Q: The target is a PaaI family thioesterase from Actinomycetaceae, possibly just one domain of it: MAEEDNGPDRAEHAEAMQTSALPPEEEPRSVANALAQKLGIAAVWVSPEKAVFTMPVRGNTQVVGFLHGGATAALCENAASAAANAHAWKQGKVAVGTDISVSHLRPTSKGSVTATAEASLLGRRRTVHKVAVHDERGRLIATALVSNMIVEATY

The starting binder is a nanobody: QVQLVESGGGPVEAGGSLRLSCAASGRGFGNYDIAWFRQAPGKEREFLSVLSWQYGFTSIADSVKGRFTMSRDPAKITVYLQMNGLKPEDTAVYYCAAREIRLISPGKVEVTYVDWGQGTQVTVSS

Computed backbone of the complex, before any changes:
């Protein structure tokens, strides 16, 4: 269990984790992959059933200043992939994306957007997540359906 | 491209504990998983555990599950292997390695360990 999270013994940010579920409402985490770093994508919550990721609009706009649909797609892929991998790693496997379909519903030009991926299927061979993207005012700006395949990653 | 340095090995009595560290540096470190392996004299290298740097997910080999755990410190760019309940058969050189996974075709990945540390000796006396 969890434990003594404020203890100073491990001091730095090290922690032992058997699962990836993190306390809700903690500060966003940087996501390590290069594309996520370029886009400013951050993880807020990750579990197989649900992942919450954020991304700034600034720096991710198309030529007239609205959030680029491709950036939104990357955000959706990152959120769903994280949730799928949380599931796959429980089996000692990895998840790889197979399909993404994004519907862009409303433009936005400032602030940050939040993607919430929720599982529709957590299977042995595949996962499916539905992703909803909201702006800071809570308006739905995009939806996505993202599929991942669960594959062996032996050495 | 990724440089890995293990530390924390040494002699320990049976039943004791050690924490190994794998400090990483170099470009692109955040794009790799970090794994621990060990190799006892005359034996093949044995996979122990792997941590997703990106998210902190871990997988632990069945042979050490319950005794060994992994964690990370993002600020120090370091992963740890906590080893409890050590036995003489845990005596080995312990290595960390950077794992790269590349999609080859739908549903198929290639796993490569692209960089290895020099190793740190753990010796468990009875």
């Amino acid at each position: 269990m969890a434990e003594e999270d404020n203890g100073p013994d491990r001091a730095e940010h090290a922690e032992a984790m058997q699962t990836s579920a993190l306390p809700p409402e903690e500060e966003p985490r940087s996501v390590a992959n290069a594309l996520a770093q370029k886009l400013g994508i951050a993880a807020v919550w990750v579990s197989p059933e649900k992942a919450v990721f954020t991304m700034p609009v600034r720096g991710n706009t198309q030529v007239v200043g609205f959030l680029h649909g491709g950036a939104t797609a990357a955000l959706c892929e990152n959120a769903a992939s994280a949730a799928a991998n949380a599931h796959a790693w429980k089996q000692g496997k990895v998840a790889v994306g197979t399909d993404i379909s994004v519907s862009h519903l409303r433009p936005t030009s400032k602030g940050s957007v939040t993607a919430t991926a929720e599982a529709s299927l957590l299977g042995r061979r595949r996962t499916v997540h539905k992703v909803a993207v909201h702006d800071e005012r809570g308006r739905l700006i995009a939806t996505a359906l993202v599929s991942n395949m669960i594959v062996e990653a032996t050495y | 491209q990724v440089q890995l340095v293990e530390s924390g090995g040494g002699p320990v009595e049976a039943g004791g504990s050690l924490r190994l560290s794998c400090a990483a540096s170099g470009r692109g470190f955040g794009n790799y998983d970090i794994a621990w392996f060990r190799q006892a004299p005359g034996k093949e290298r044995e996979f122990l555990s792997v941590l997703s740097w990106q998210y902190g997910f871990t997988s632990i080999a069945d042979s050490v599950k319950g005794r060994f755990t992994m964690s990370r410190d993002p600020a120090k760019i370091t992963v740890y292997l906590q080893m409890n309940g050590l036995k003489p058969e845990d005596t080995a050189v312990y290595y960390c390695a950077a794992r790269e996974i590349r999609l080859i075709s739908p549903g198929k990945v290639e796993v490569t360990y692209v960089d290895w540390g020099q190793g740190t000796q753990v010796t468990v006396s009875s």

Where do they meet?

A: The site spans a helical stretch of the target from A82 to W89, strand residues including V46, F53, V94 and V96, a loop around V31, and the tail ending at Y155. Numbering is sequential along each chain, with no antibody scheme. All structures and binding effects here are computed, not measured, and may be mistaken.

Q: Each mutant is compared with the parent sequence, the best design so far. Binder V50, in CDR2, packs on target W89. Is V to H at position 50 a predicted gain, a loss, or neutral?

A: A large loss. The mutant has no reliable docked position. Histidine is bigger and more polar than valine, and probably fits poorly against the tryptophan ring.

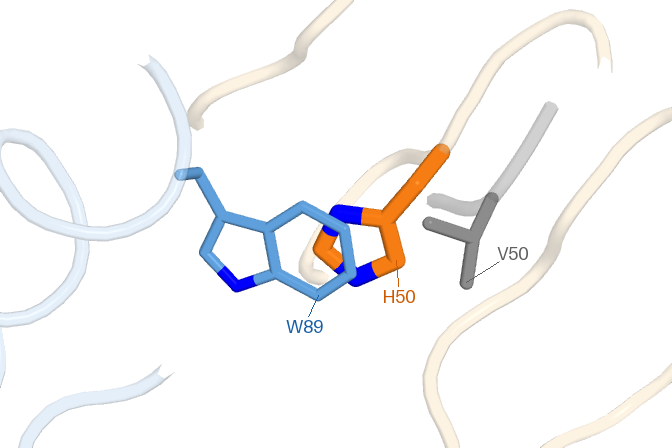
V to H at position 50 beside target W89, with the old side chain in gray, the new one in orange and target residues in blue. These views use one predicted model apiece and draw its polar contacts as dashes; only those that persist from model to model count as bonds in the text.

Q: G107, in CDR3, grazes target M149 and V151. What is the predicted net effect of G to Q at position 107?

A: A net loss in binding. Glutamine packs on M149, but the binder shifts. The loop may need glycine's flexibility or small size.

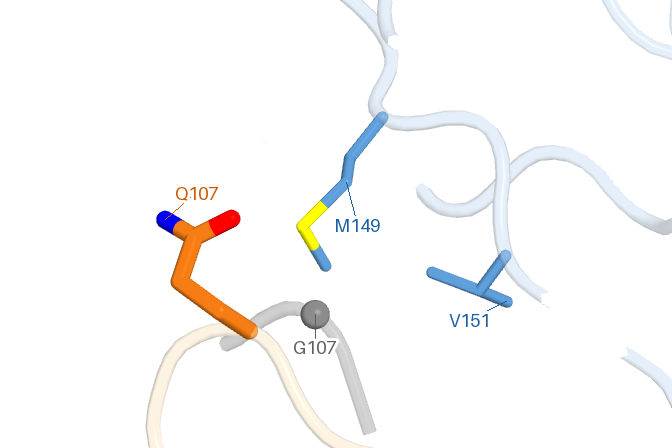
G to Q at position 107, with target M149 and V151.

Q: D33, in CDR1, lies against target W89. Which way, if any, would D to W at position 33 move predicted binding?

A: Sharply downward, with no dependable placement of the binder. Aromatic rings can stack, but there may be no room here for another tryptophan.

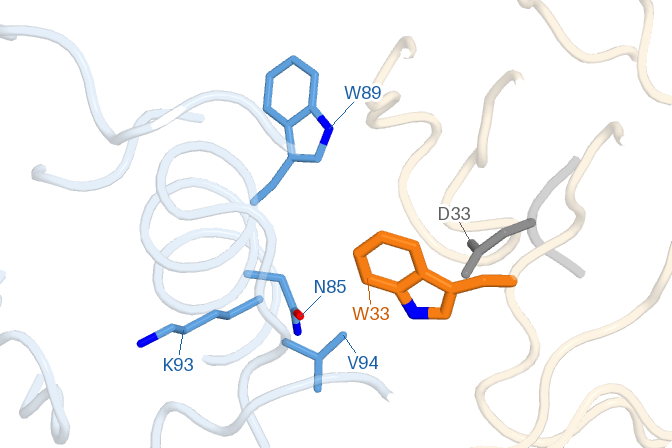
D to W at position 33, with target N85, W89, K93 and V94.

Q: Back to V50 and its contact with target W89. How would you label V to R at position 50: gain, loss or neutral?

A: A large predicted loss, again without a trustworthy pose. Arginine and histidine both add bulk and polarity, which suggests that this spot suits a compact, nonpolar side chain.

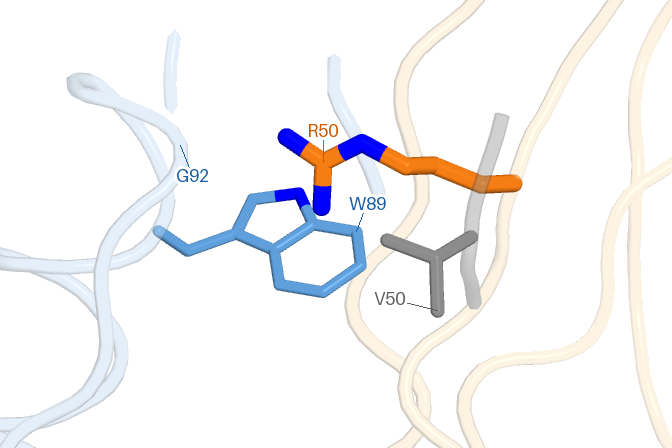
V to R at position 50, with target W89 and G92.

Q: What is the expected net effect of D to F at position 33, replacing the aspartate that rests on target W89?

A: A large net loss, and the docking is uncertain. As with tryptophan, the ring may crowd W89, though removing the negative charge could also matter.

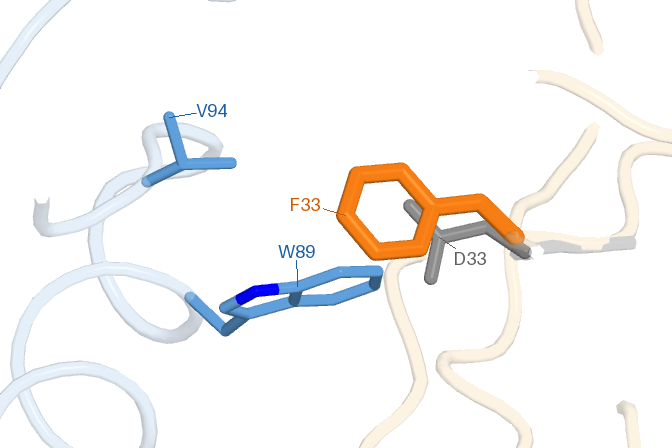
D to F at position 33, laid onto the parent's pose, with target W89 and V94.

Q: In CDR2, Y55 packs on target F53 and A82, while T58 only brushes W89. Where does predicted binding go with Y to I at position 55 plus T to I at position 58?

A: Far downward, leaving no convincing pose. Isoleucine may lack tyrosine's reach into that hydrophobic patch, but this mutant cannot separate the two edits.

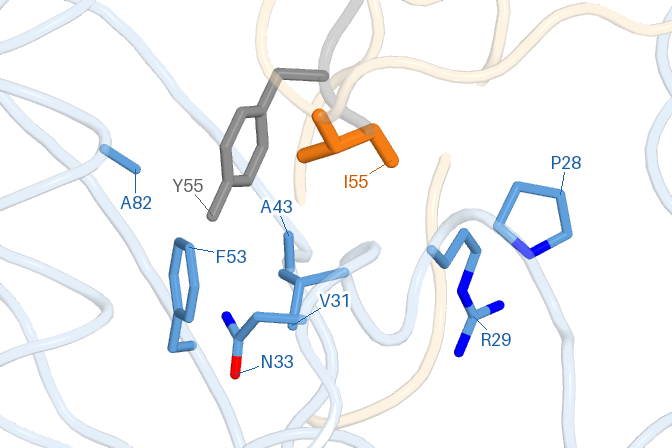
Y to I at position 55, with target P28, R29, V31, N33, A43, F53 and A82.

Q: L103, in CDR3, makes slight contact with target V96. Is L to Y at position 103 a gain, a loss, or neutral?

A: A predicted gain, and this mutant becomes the parent sequence. The binder repositions and tyrosine packs on V96. Its longer, flat side chain probably covers a nonpolar surface that leucine hardly reached.

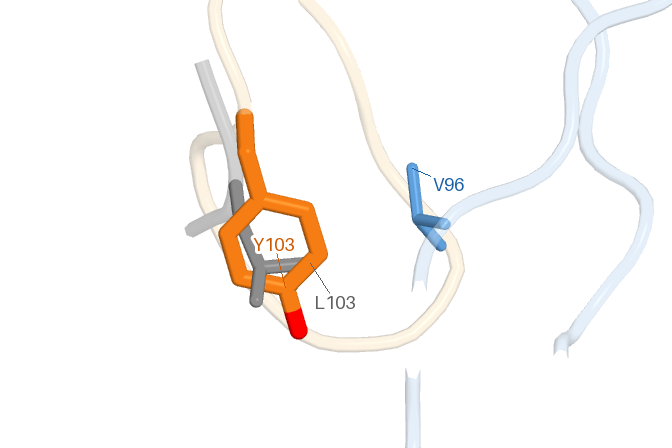
L to Y at position 103, with target V96.

Q: V111, also in CDR3, sits against target A153. What is the modelled net effect of V to A at position 111?

A: A large net loss, so valine stays. Alanine still packs on A153 and forms a backbone hydrogen bond with target T154, while the pose shifts. Those contacts do not explain the drop.

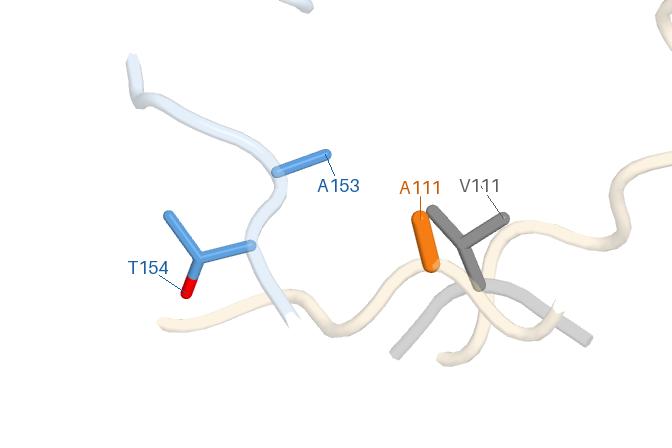
V to A at position 111, with target A153 and T154.

Q: I101, in CDR3, lightly touches target V94 and A153. In what direction would I to A at position 101 move binding?

A: Steeply downward in the prediction. Alanine makes no lasting target contact, and the binder moves. Binder V109 and V111 gain backbone hydrogen bonds with target T154, but these apparently cannot make up for the missing hydrophobic bulk.

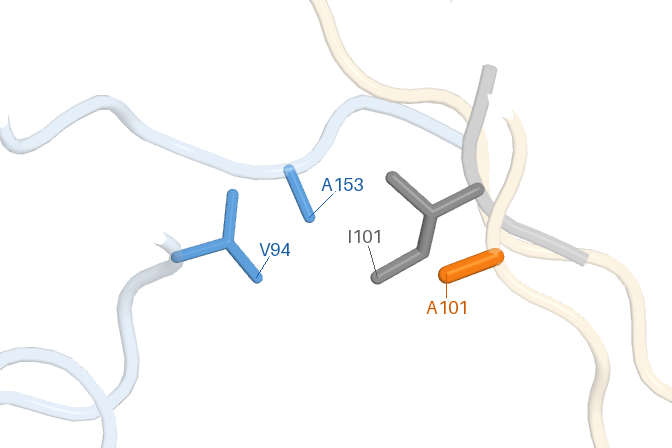
I to A at position 101, with target V94 and A153.

Q: G56, in CDR2, has no consistent contact with the target. Gain, loss or neutral for G to N at position 56?

A: A large predicted loss, with no credible bound arrangement. Contacts offer no explanation. Glycine may permit a backbone shape or a close approach that supports its neighbours, binder Y55 and F57.

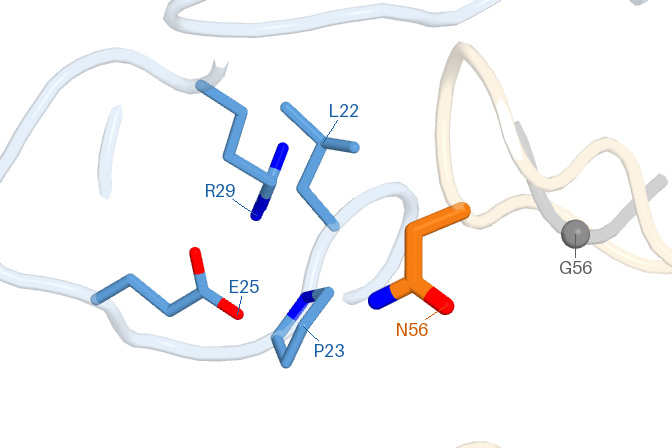
G to N at position 56, with target L22, P23, E25 and R29.

Q: S52, in CDR2, packs on target W89, while G56 makes no regular contact. What is the net effect of S to M at position 52 together with G to H at position 56?

A: A large computed loss, and the binder cannot be placed reliably. Replacing G56 could be enough, given the asparagine result. Methionine might also crowd W89, but its own effect is unknown.

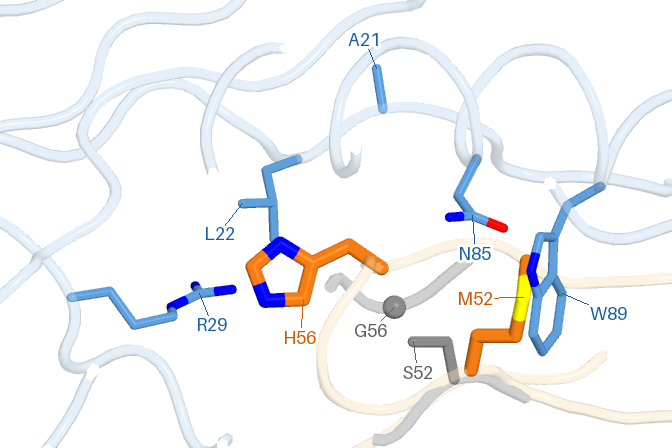
G to H at position 56 and S to M at position 52, laid onto the parent's pose, with target A21, L22, R29, N85 and W89.

Q: In the parent sequence, Y55 packs on target V46, F53 and A82. Which way would Y to S at position 55 send binding?

A: Strongly downward, by prediction, with no well-defined pose. Serine keeps a hydroxyl but drops the ring, probably leaving that hydrophobic patch unfilled.

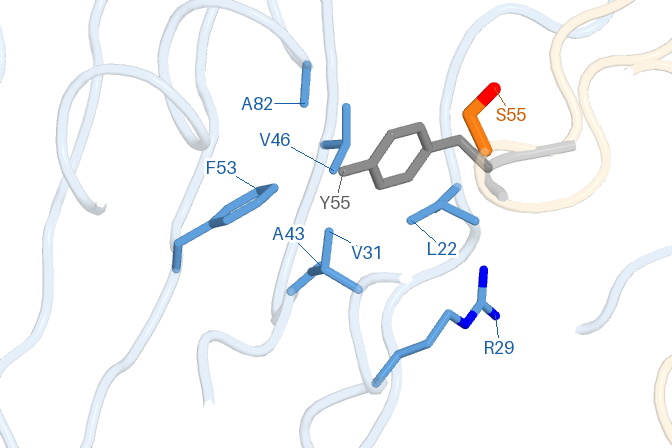
Y to S at position 55, laid onto the parent's pose, with target L22, R29, V31, A43, V46, F53 and A82.

Q: N31, in CDR1, skims target A32 and N33, and Y113, in CDR3, skims target Y155. Is N to L at position 31 with Y to I at position 113 a gain, a loss, or neutral?

A: A predicted gain, and both edits join the parent sequence. L31 packs on A32, while I113 has no sustained target contact. Binder R99 now packs on target W89 and Y155 and hydrogen-bonds to Y155. Leucine may suit the nonpolar alanine, and removing the tyrosine may make room for R99, but neither edit can be credited alone.

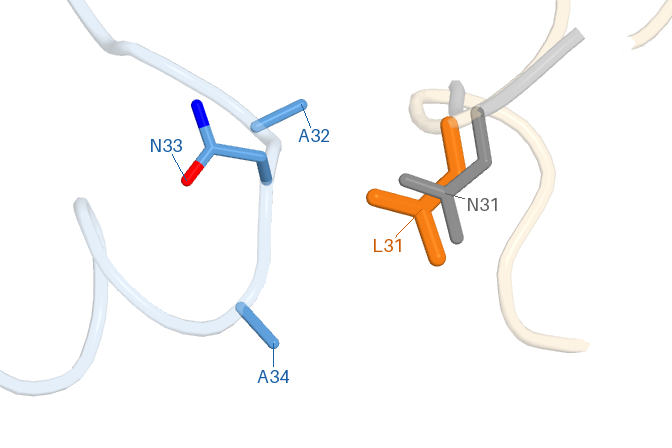
N to L at position 31, with target A32, N33 and A34.

Q: I101 now packs on target V94. What is the predicted net effect of I to L at position 101?

A: A net gain, and leucine is carried forward. It keeps the V94 contact as the pose adjusts. Binder V109 gains packing on target A153, and V109 and V111 form backbone hydrogen bonds with T154. Alanine at 101 also brought those bonds, so leucine's advantage is probably that it allows them while still covering V94.

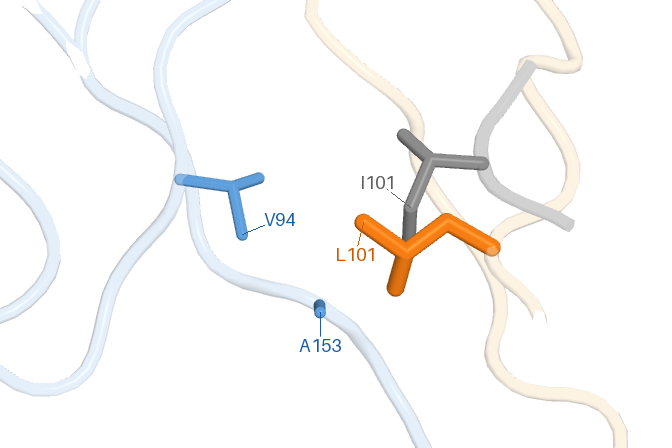
I to L at position 101, with target V94 and A153.

Q: V111 now packs on target A153, T154 and Y155 and has a backbone hydrogen bond with T154. On this parent sequence, which way, if any, would V to A at position 111 move binding?

A: No direction; predicted binding stays about level, and the parent keeps valine. Alanine retains the backbone bond and the Y155 contact, and the pose shifts. Binder I113 picks up Y155, while binder F47 loses it and R99 loses its W89 packing and Y155 hydrogen bond. The same edit was costly earlier, so the intervening edits may have made the interface less reliant on this side chain.

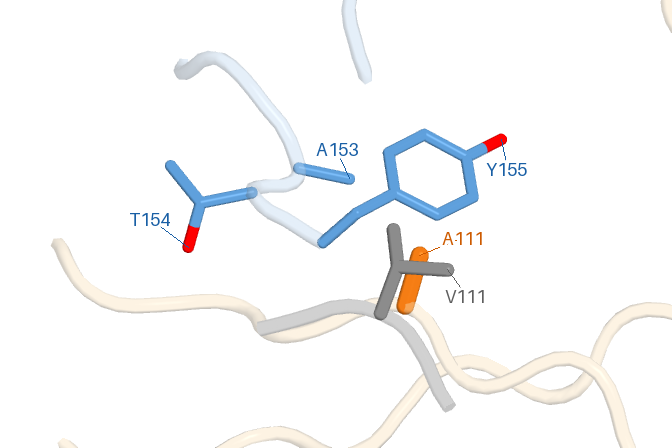
V to A at position 111, with target A153, T154 and Y155.

Q: Y55 still rests on target V46, F53 and A82. How would you label Y to R at position 55?

A: A large predicted loss, with no believable docking. Arginine is long, but it brings a charge to a nonpolar patch. Like serine and isoleucine, it lacks the aromatic ring that seems to fit there.

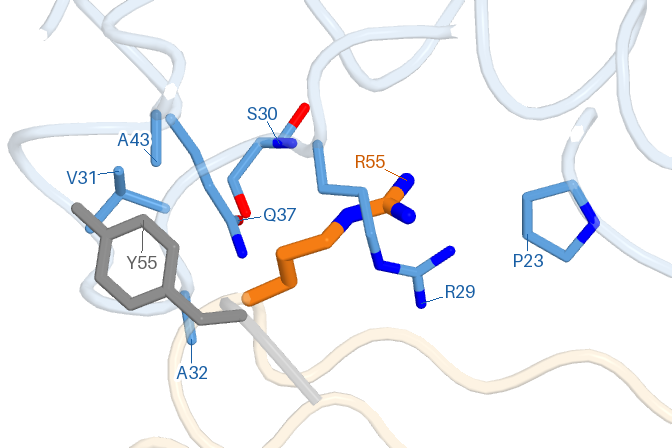
Y to R at position 55, with target P23, R29, S30, V31, A32, Q37 and A43.

Q: Which design is best overall?

A: The one combining N to L at position 31, I to L at position 101, L to Y at position 103 and Y to I at position 113. It is predicted to bind far better than the start, with a confidently modelled interface.

Its sequence is: QVQLVESGGGPVEAGGSLRLSCAASGRGFGLYDIAWFRQAPGKEREFLSVLSWQYGFTSIADSVKGRFTMSRDPAKITVYLQMNGLKPEDTAVYYCAARELRYISPGKVEVTIVDWGQGTQVTVSS

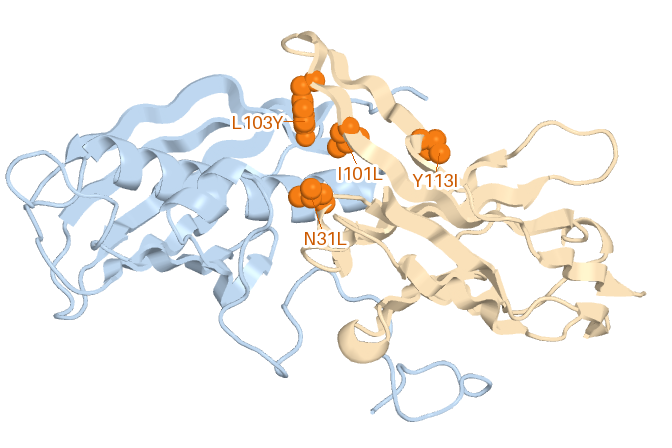
The whole final complex, with the target in pale blue, the binder in pale orange and side chains that differ from the start as orange spheres.

Q: What does this target want from a binder?

A: The predictions favor a close fit around target W89, from small side chains at binder D33, V50 and S52, alongside F57 and R99. They favor an aromatic ring at 55 against target V46, F53 and A82, and glycine at 56 and 107.

In CDR3, they favor leucine at 101 on target V94 and tyrosine at 103 on V96, with V109 and V111 running along the target's tail and bonding to the T154 backbone. Binder F37, F47 and R99 meet target Y155. Leucine at 31 and isoleucine at 113 are favored as a pair.

The edits to avoid, on these predictions, are large aromatics at 33, bulky polar residues at 50, replacing Y55 or either glycine, and shrinking 101 to alanine. Alanine at 111 is at best neutral.